# Redesigning a minibinder for a DUF2691 protein

The target is a DUF2691 domain-containing protein from Bacillota.

Target sequence: MYGAILEKGEDYYTYLYKVFSGINMVQKNYNWLITDIVSYPKIKEYEDLFSKEYCWISGEQLTKILEKEDFQWIWGVLSGFDKNIDIKEVLNYSLPYADGYEGFWKNPLSLQHPLASLEIVAWDSSSTLIISKDRKVINDFRLNFPLSENLGTYNES

Starting minibinder: MNRLKLIIDGQVVDKKPIDSDDEDSEEFQEIKDEFLEKYGLSDDMKILLSIRNGSKNNKLFKI

Computed backbone of the complex, before any changes:
Amino acid sequence: MYGAILEKGEDYYTYLYKVFSGINMVQKNYNWLITDIVSYPKIKEYEDLFSKEYCWISGEQLTKILEKEDFQWIWGVLSGFDKNIDIKEVLNYSLPYADGYEGFWKNPLSLQHPLASLEIVAWDSSSTLIISKDRKVINDFRLNFPLSENLGTYNES
Amino acid sequence: MNRLKLIIDGQVVDKKPIDSDDEDSEEFQEIKDEFLEKYGLSDDMKILLSIRNGSKNNKLFKI
Repeated sequence: MYGAILEKGEDYYTYLYKVFSGINMVQKNYNWLITDIVSYPKIKEYEDLFSKEYCWISGEQLTKILEKEDFQWIWGVLSGFDKNIDIKEVLNYSLPYADGYEGFWKNPLSLQHPLASLEIVAWDSSSTLIISKDRKVINDFRLNFPLSENLGTYNES
Repeated sequence: MNRLKLIIDGQVVDKKPIDSDDEDSEEFQEIKDEFLEKYGLSDDMKILLSIRNGSKNNKLFKI
């Protein structure tokens, strides 16, 4: 399990289209459960979509939304699933949440949703966490955000 | 620690630590006044103050 935290070196930290650009658009390869959302999009359709208790959306559609409006995420847990995983299986587990979940800050690193392959967390508008089974995703992120830190090392500090 | 966030056009532009989510508290009103002064804000602007107290308690206050 691999992870990074971005909280230094950029003007803003939780504009997730910019994060997607930093992982070579790999989010398109997953379906996404998005939970614990606090955001204020200007486009009404997006305000309605992201005000629900959860959102289940393809990575392709999520990318199109954020291309049109890359709004700031104040809070949110974005859990990425292989395309063959059904929403019914995903919803057998508690919805991921950010504030109060200690597991992000503990080693060994883990994904909050047991079936997820990737998690992106917008933390209090101040930082983005990314946790993945795939080292390449984290290596690309750290290459594109050079002041981001290894999350495992961060958790030992 | 709870933070009172100043949100302008959907973006957090400042935040300060706050112990309570009570908008009638002296602490809340002092921070609100500091934000209004620092950023030159007025009642005719689309401005939000926000506090999140745990994963299910996000409070919004319109100015």

All structures and outcomes here are computed predictions about the binding interface, and none has been measured.

1. The first design makes two loop replacements, D9P and I51S. The binder's D9 only grazes the target's K42, and I51 has no steady partner. With both introduced, the predicted verdict for binding is improvement, so this becomes the parent, the best design so far and the base for further changes. P9 rests against K42, while the binder's G10 gains backbone hydrogen bonds to the target's Y40 and Q72. Proline may stiffen the turn into a shape that suits this pairing, though I51S could also contribute.

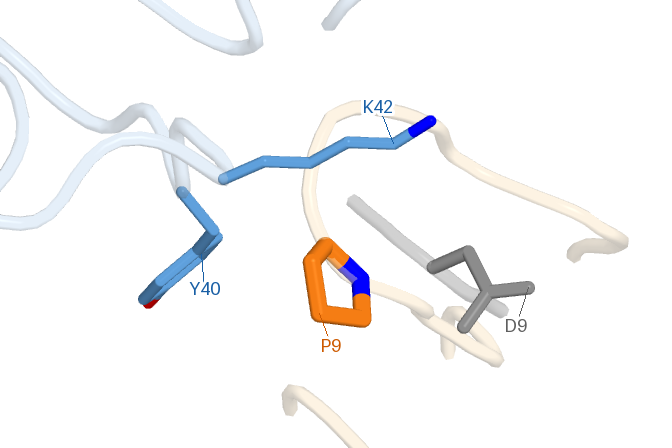
D9P near the target's Y40 and K42, with the old side chain gray, the new one orange and target residues blue. The close-ups each come from a single predicted structure, whose polar contacts are dashed; the description keeps to bonds found in a majority of the models.

2. L48W and L60W enlarge two strand leucines, which touch the target's I74 and Y40, respectively. The variant is predicted to bind about as strongly as the parent, which stays in place. Both tryptophans reach the target's V38 and I74, and W48 also meets W75. However, the binder's G54 and S55 lose hydrogen bonds to the target's D99 and D36, so gains and losses may cancel.

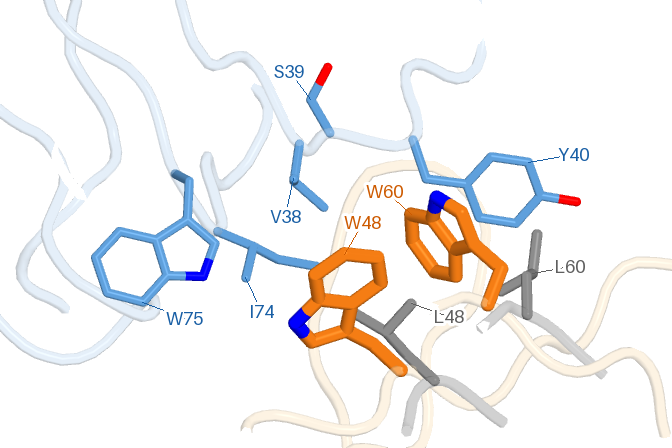
L48W and L60W with the target's V38, S39, Y40, I74 and W75.

3. Next come P9Q, V12H and G54K. P9 leans on the target's K42, V12 on strand 2 lies against Q72 and I74, and the G54 backbone hydrogen-bonds to D99. Against the target, this variant is predicted to perform far worse than the parent. It has no reliable docked position, so contacts cannot tell us which replacement is responsible.

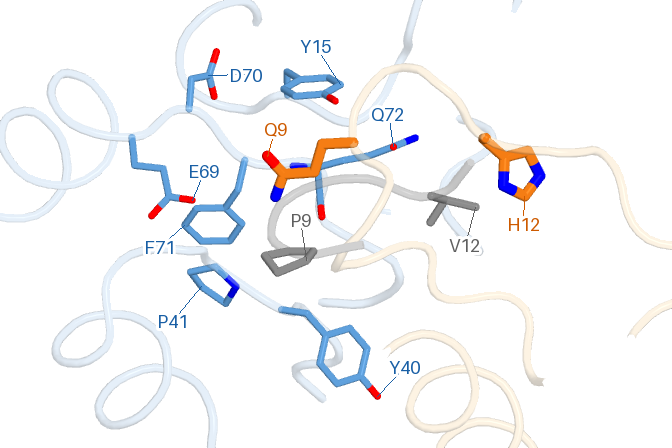
V12H and P9Q laid onto the parent's pose, near the target's Y40, P41, F71 and Q72.

4. This design combines P9E, Q11M and K15Q. P9 touches the target's K42, Q11 skims Y12, Y15 and Q72, and K15 hydrogen-bonds to S126. In the prediction, the trio seems unfavorable to binding. E9 forms a salt bridge with K42 and M11 settles against the target's Y12, but Q15 loses the S126 bond and the binder's G10 loses its backbone pairing. The added charge pair apparently cannot make up for the missing hydrogen bonds.

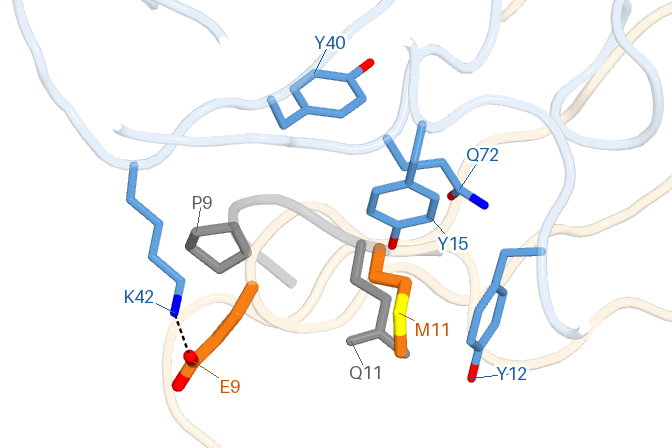
Q11M and P9E with the target's Y12, Y15, Y40, K42 and Q72.

5. L41R and R52Y alter loops, while L60W alters strand 4. L41 has no steady target contact, R52 brushes the target's D99, and L60 touches Y40. Per the model, the set probably enhances recognition of the target, and it becomes the new parent. W60 covers the target's V38 and S39, Y52 lightly touches D99 and W123, and R41 stays off the interface. The target's Y40 gains a contact with P9 and a hydrogen bond from the binder's D44 backbone. A snugger fit around Y40 may explain the gain, but no single replacement can claim it.

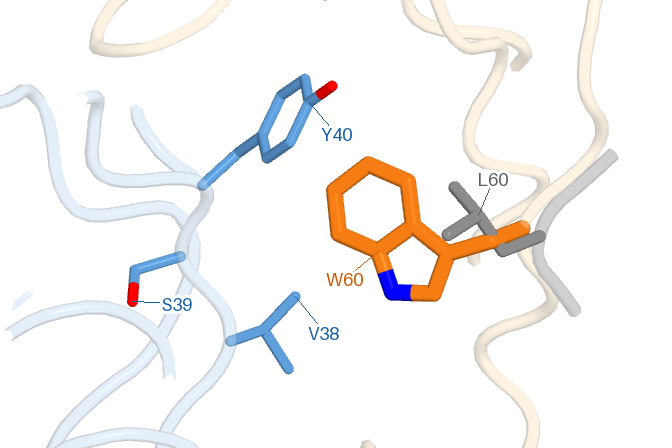
L60W beside the target's V38, S39 and Y40.

6. V12Y and G54I both add bulk. V12 sits against the target's Q72 and I74, with a backbone hydrogen bond to Q72, while the G54 backbone bonds to D99. In silico, the pair should sharply lower affinity for the target. No convincing complex emerges. Tyrosine could crowd the strand, or isoleucine could restrict a loop that needs flexibility, but there are no contacts to check either idea against.

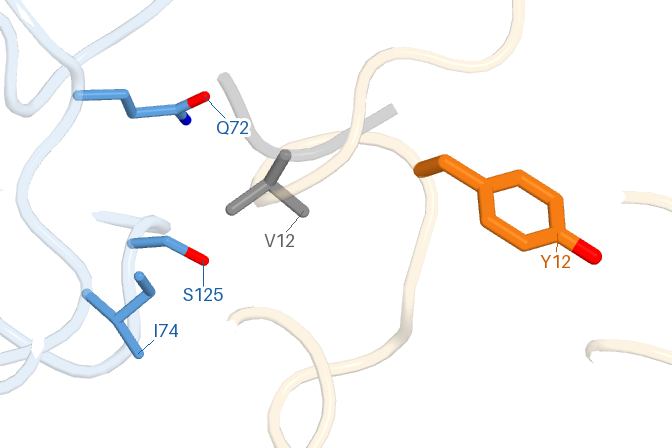
V12Y laid onto the parent's pose, with the target's Q72, I74 and S125.

7. L48V shortens a side chain that now touches the target's V38 and I74, and G54N replaces the glycine bonded to D99. If both are introduced, the expected verdict for binding is severe impairment. N54 keeps the backbone bond, but V48 touches the target's Y40 instead of leucine's partners. The binder's I7 loses I74, and P9 and D44 lose Y40. The hydrophobic center of the interface seems to loosen.

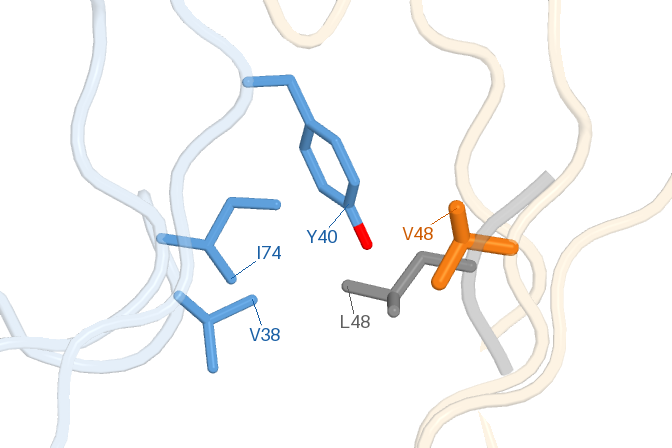
L48V with the target's V38, Y40 and I74.

8. Here the replacements are I8L and L48F. I8, on strand 1, only skims the target's Y40, while L48 contacts V38 and I74. The variant is predicted to bind far less strongly. Its placement on the target is too uncertain to interpret. Since I8 changes too, this does not show that phenylalanine alone is unsuitable at position 48.

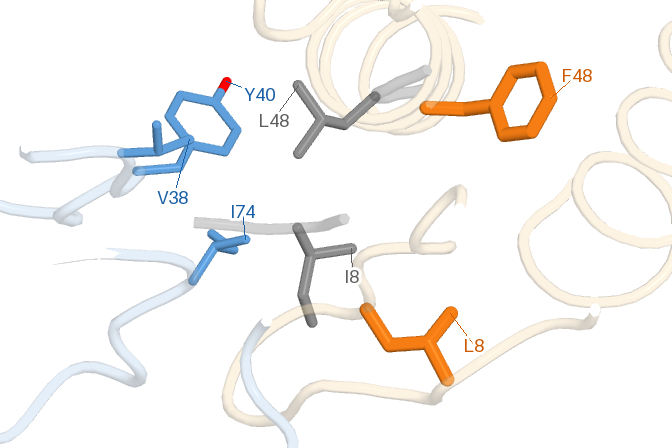
L48F and I8L laid onto the parent's pose, near the target's V38, Y40 and I74.

9. This design carries Y52R, S55G and W60P. Y52 lies at the fringe of the target's D99 and W123, S55 hydrogen-bonds to D36, and W60 covers V38 and S39. Against the target, its modelled performance is far worse than the parent's. R52 makes only glancing contacts, G55 lacks the D36 bond, and P60 touches Y40 instead. The binder's P9 and D44 also let go of Y40. Proline has no backbone NH and may disturb strand 4, although the effects cannot be separated.

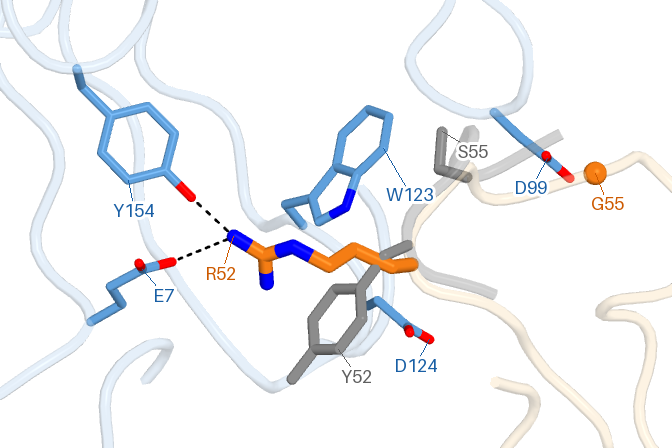
Y52R and S55G, with the old binder laid onto the new pose near the target's D99, W123 and D124.

10. V12L adds one carbon to the valine lying against the target's Q72 and I74. Placed in the parent, it seems highly unfavorable to predicted binding. L12 retains Q72, including the backbone bond, but loses I74. The binder's K5 also loses I74, and L48 loses V38. Valine's compact, beta-branched shape probably suits this strand, a reading consistent with the poor showing of the histidine and tyrosine variants.

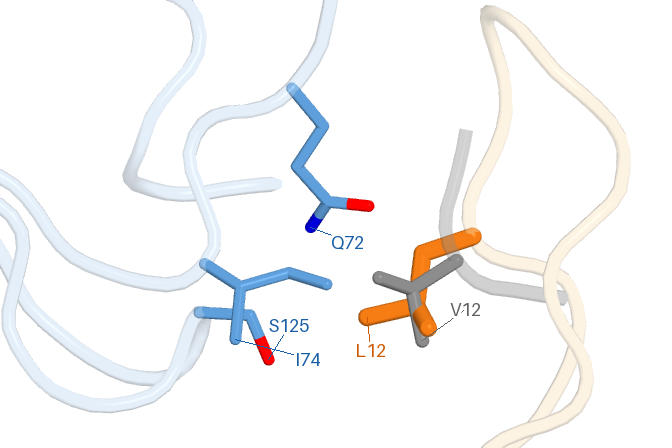
V12L with the target's Q72, I74 and S125.

11. L48V now appears alone, trimming the leucine that meets the target's V38 and I74. Per the model, it probably impairs recognition of the target severely. V48 no longer reaches V38 and only brushes I74. Valine is likely too short to span this nonpolar patch, which could by itself account for the result of design 7.

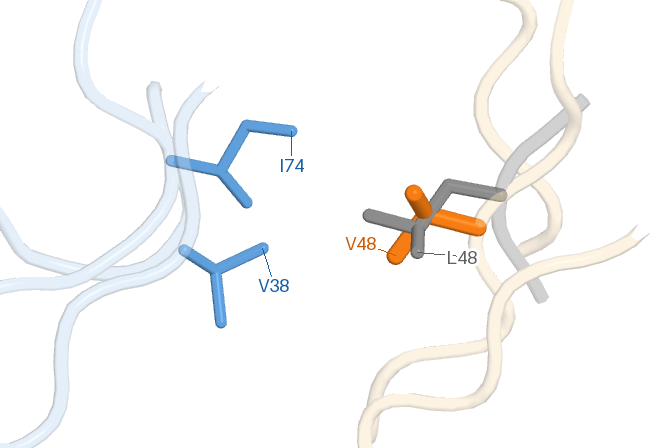
L48V beside the target's V38 and I74.

12. D44E lengthens an acidic loop residue whose backbone hydrogen-bonds to the target's Y40. In silico, it should greatly lower affinity for the target. E44 has no steady target contact, and the binder's L48 and G54 lose V38 and D99, respectively. Because the charge is unchanged and the lost Y40 bond involves the backbone, aspartate may matter for the loop shape it supports.

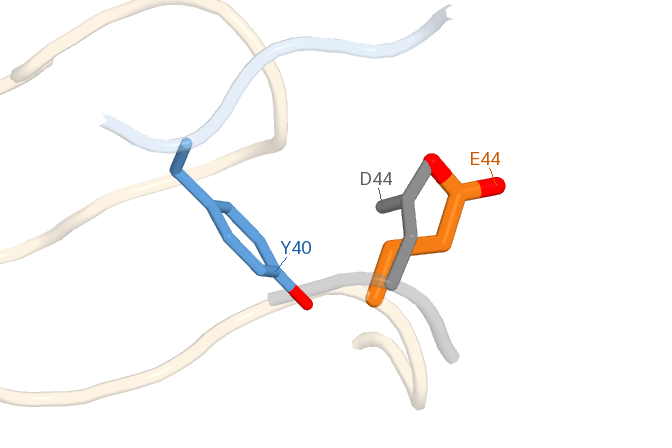
D44E near the target's Y40.

13. G10S and Y52F each add or remove very little. G10 pairs backbone to backbone with the target's Y40 and Q72, while Y52 grazes D99 and W123. If both are introduced, the computed verdict for binding is major impairment. The binder finds no dependable position. Glycine permits turn geometries that serine disfavors, but the missing tyrosine hydroxyl could matter as well.

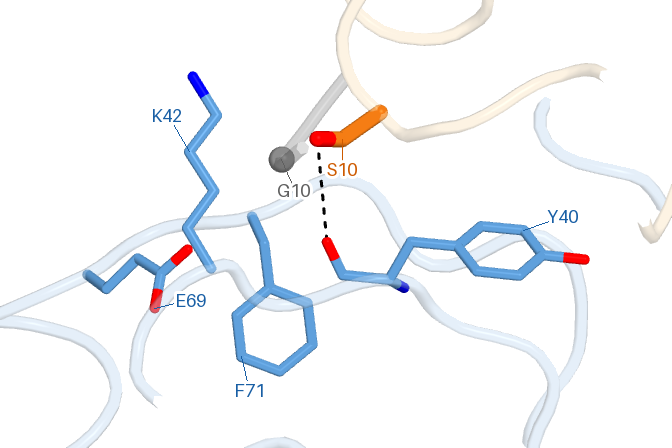
G10S with the target's Y40, K42, E69 and F71.

14. Y52E, G54N and W60S change Y52's light contact with the target's D99 and W123, the glycine bonded to D99, and the ring covering V38 and S39. This variant probably binds much less strongly, according to the prediction. N54 preserves the backbone bond, but E52 only skims W123 and S60 only skims Y40. The binder's P9 and D44 lose Y40, as in design 9, which also removed W60. That ring may help seat the binder, while glutamate may be unwelcome near the target's aspartates.

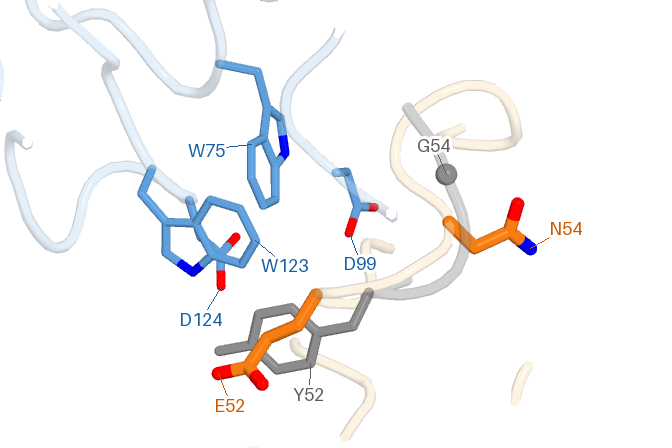
Y52E and G54N with the target's W75, D99, W123 and D124.

15. L48Y puts an aromatic ring in place of the leucine touching the target's V38 and I74. Against the target, the variant is predicted to perform far better than the parent, and it takes over that role. Y48 keeps both partners and adds W75. The binder's S50 now also rests on W75, and Y52 gains a backbone hydrogen bond to D99, though a few polar contacts elsewhere disappear. Tyrosine seems to fill the patch while letting the neighboring loop settle. Size alone is an unlikely explanation, since the tryptophan and phenylalanine variants, each with a second replacement, brought no gain.

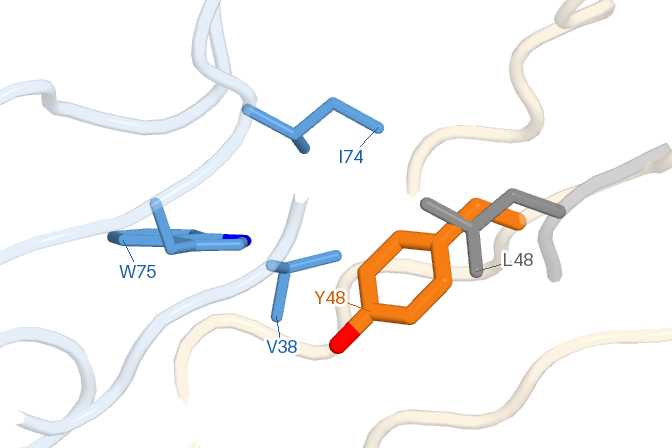
L48Y with the target's V38, I74 and W75.

16. S50W, Y52W and N53Y load the end of strand 3 and the following loop with large rings. S50 hydrogen-bonds to the target's W75 and D124. Y52 now nestles against W75, W123 and D124, bonding to D124 and, like N53, to D99 through its backbone. Together, the replacements seem very unfavorable to modelled binding. W50 still touches W75 but loses the hydrogen bonds, and W52 and Y53 have no steady contact. The extra bulk probably displaces the loop.

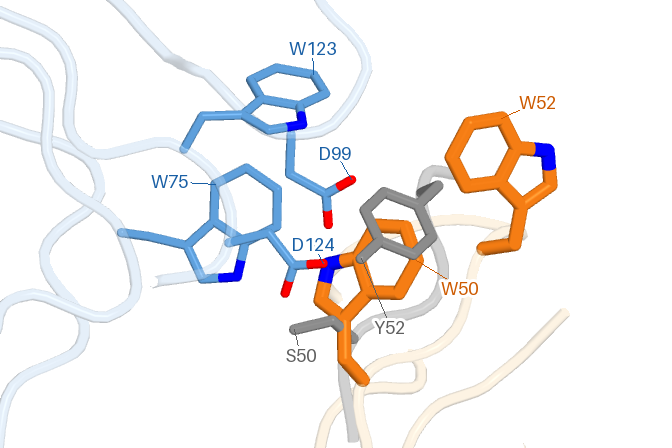
S50W and Y52W with the target's W75, D99, W123 and D124.

17. S50D and Y52L replace two hydroxyl-bearing residues, both of which touch the target's W75 and hydrogen-bond to D124. Per the model, they probably impair recognition of the target greatly. D50 keeps W75 but brings negative charge close to D99 and D124, while L52 merely brushes D99. The binder's Y48 also loses I74 and W75. Charge repulsion and the loss of the tyrosine may both contribute.

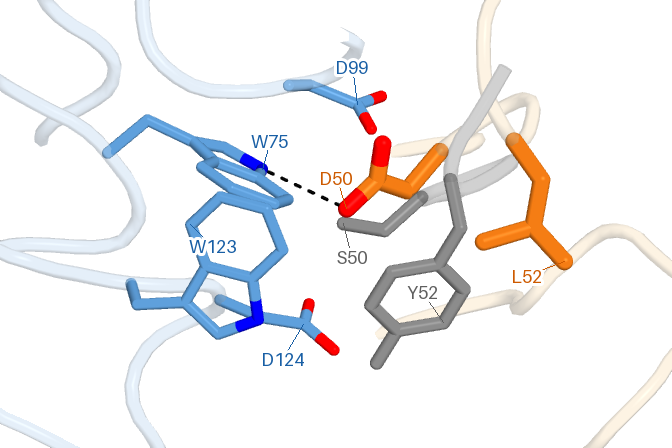
S50D and Y52L with the target's W75, D99, W123 and D124.

The best design overall is design 15, which carries D9P, L41R, L48Y, I51S, R52Y and L60W. It is predicted to bind far better than the starting minibinder, with a confidently modelled interface.

Final sequence: MNRLKLIIPGQVVDKKPIDSDDEDSEEFQEIKDEFLEKYGRSDDMKIYLSSYNGSKNNKWFKI

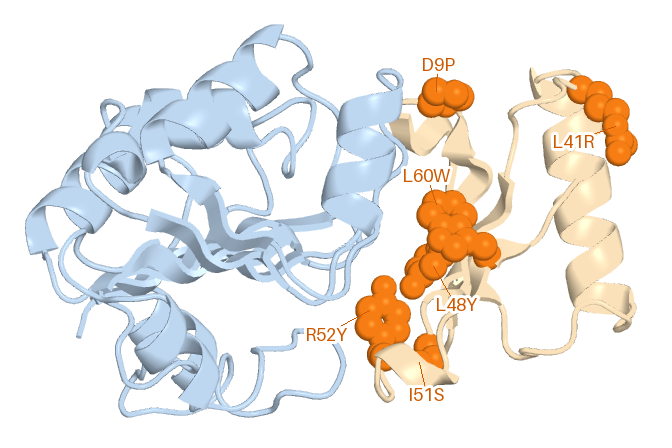
The final complex, with the target pale blue, the binder pale orange and side chains that differ from the start as orange spheres.

The predictions favor a binder that covers the target's V38, I74 and W75 with well-fitted rings and nonpolar side chains. The clearest evidence is for tyrosine at binder position 48 and compact valine at 12, supported by I7 and W60. Around the target's Y40 and Q72, they favor backbone hydrogen bonding, with a P9–G10 turn and aspartate at 44. Near the target's acidic D99 and D124, they favor hydrogen-bond donors, namely the binder's S50, Y52 and adjoining loop backbone, plus a salt bridge from K5.

The single replacements to avoid are valine at 48, leucine at 12 and glutamate at 44. Designs with several replacements also argue, less directly, against changing G10 or G54, shrinking W60, or putting acidic or bulkier side chains at 50 and 52.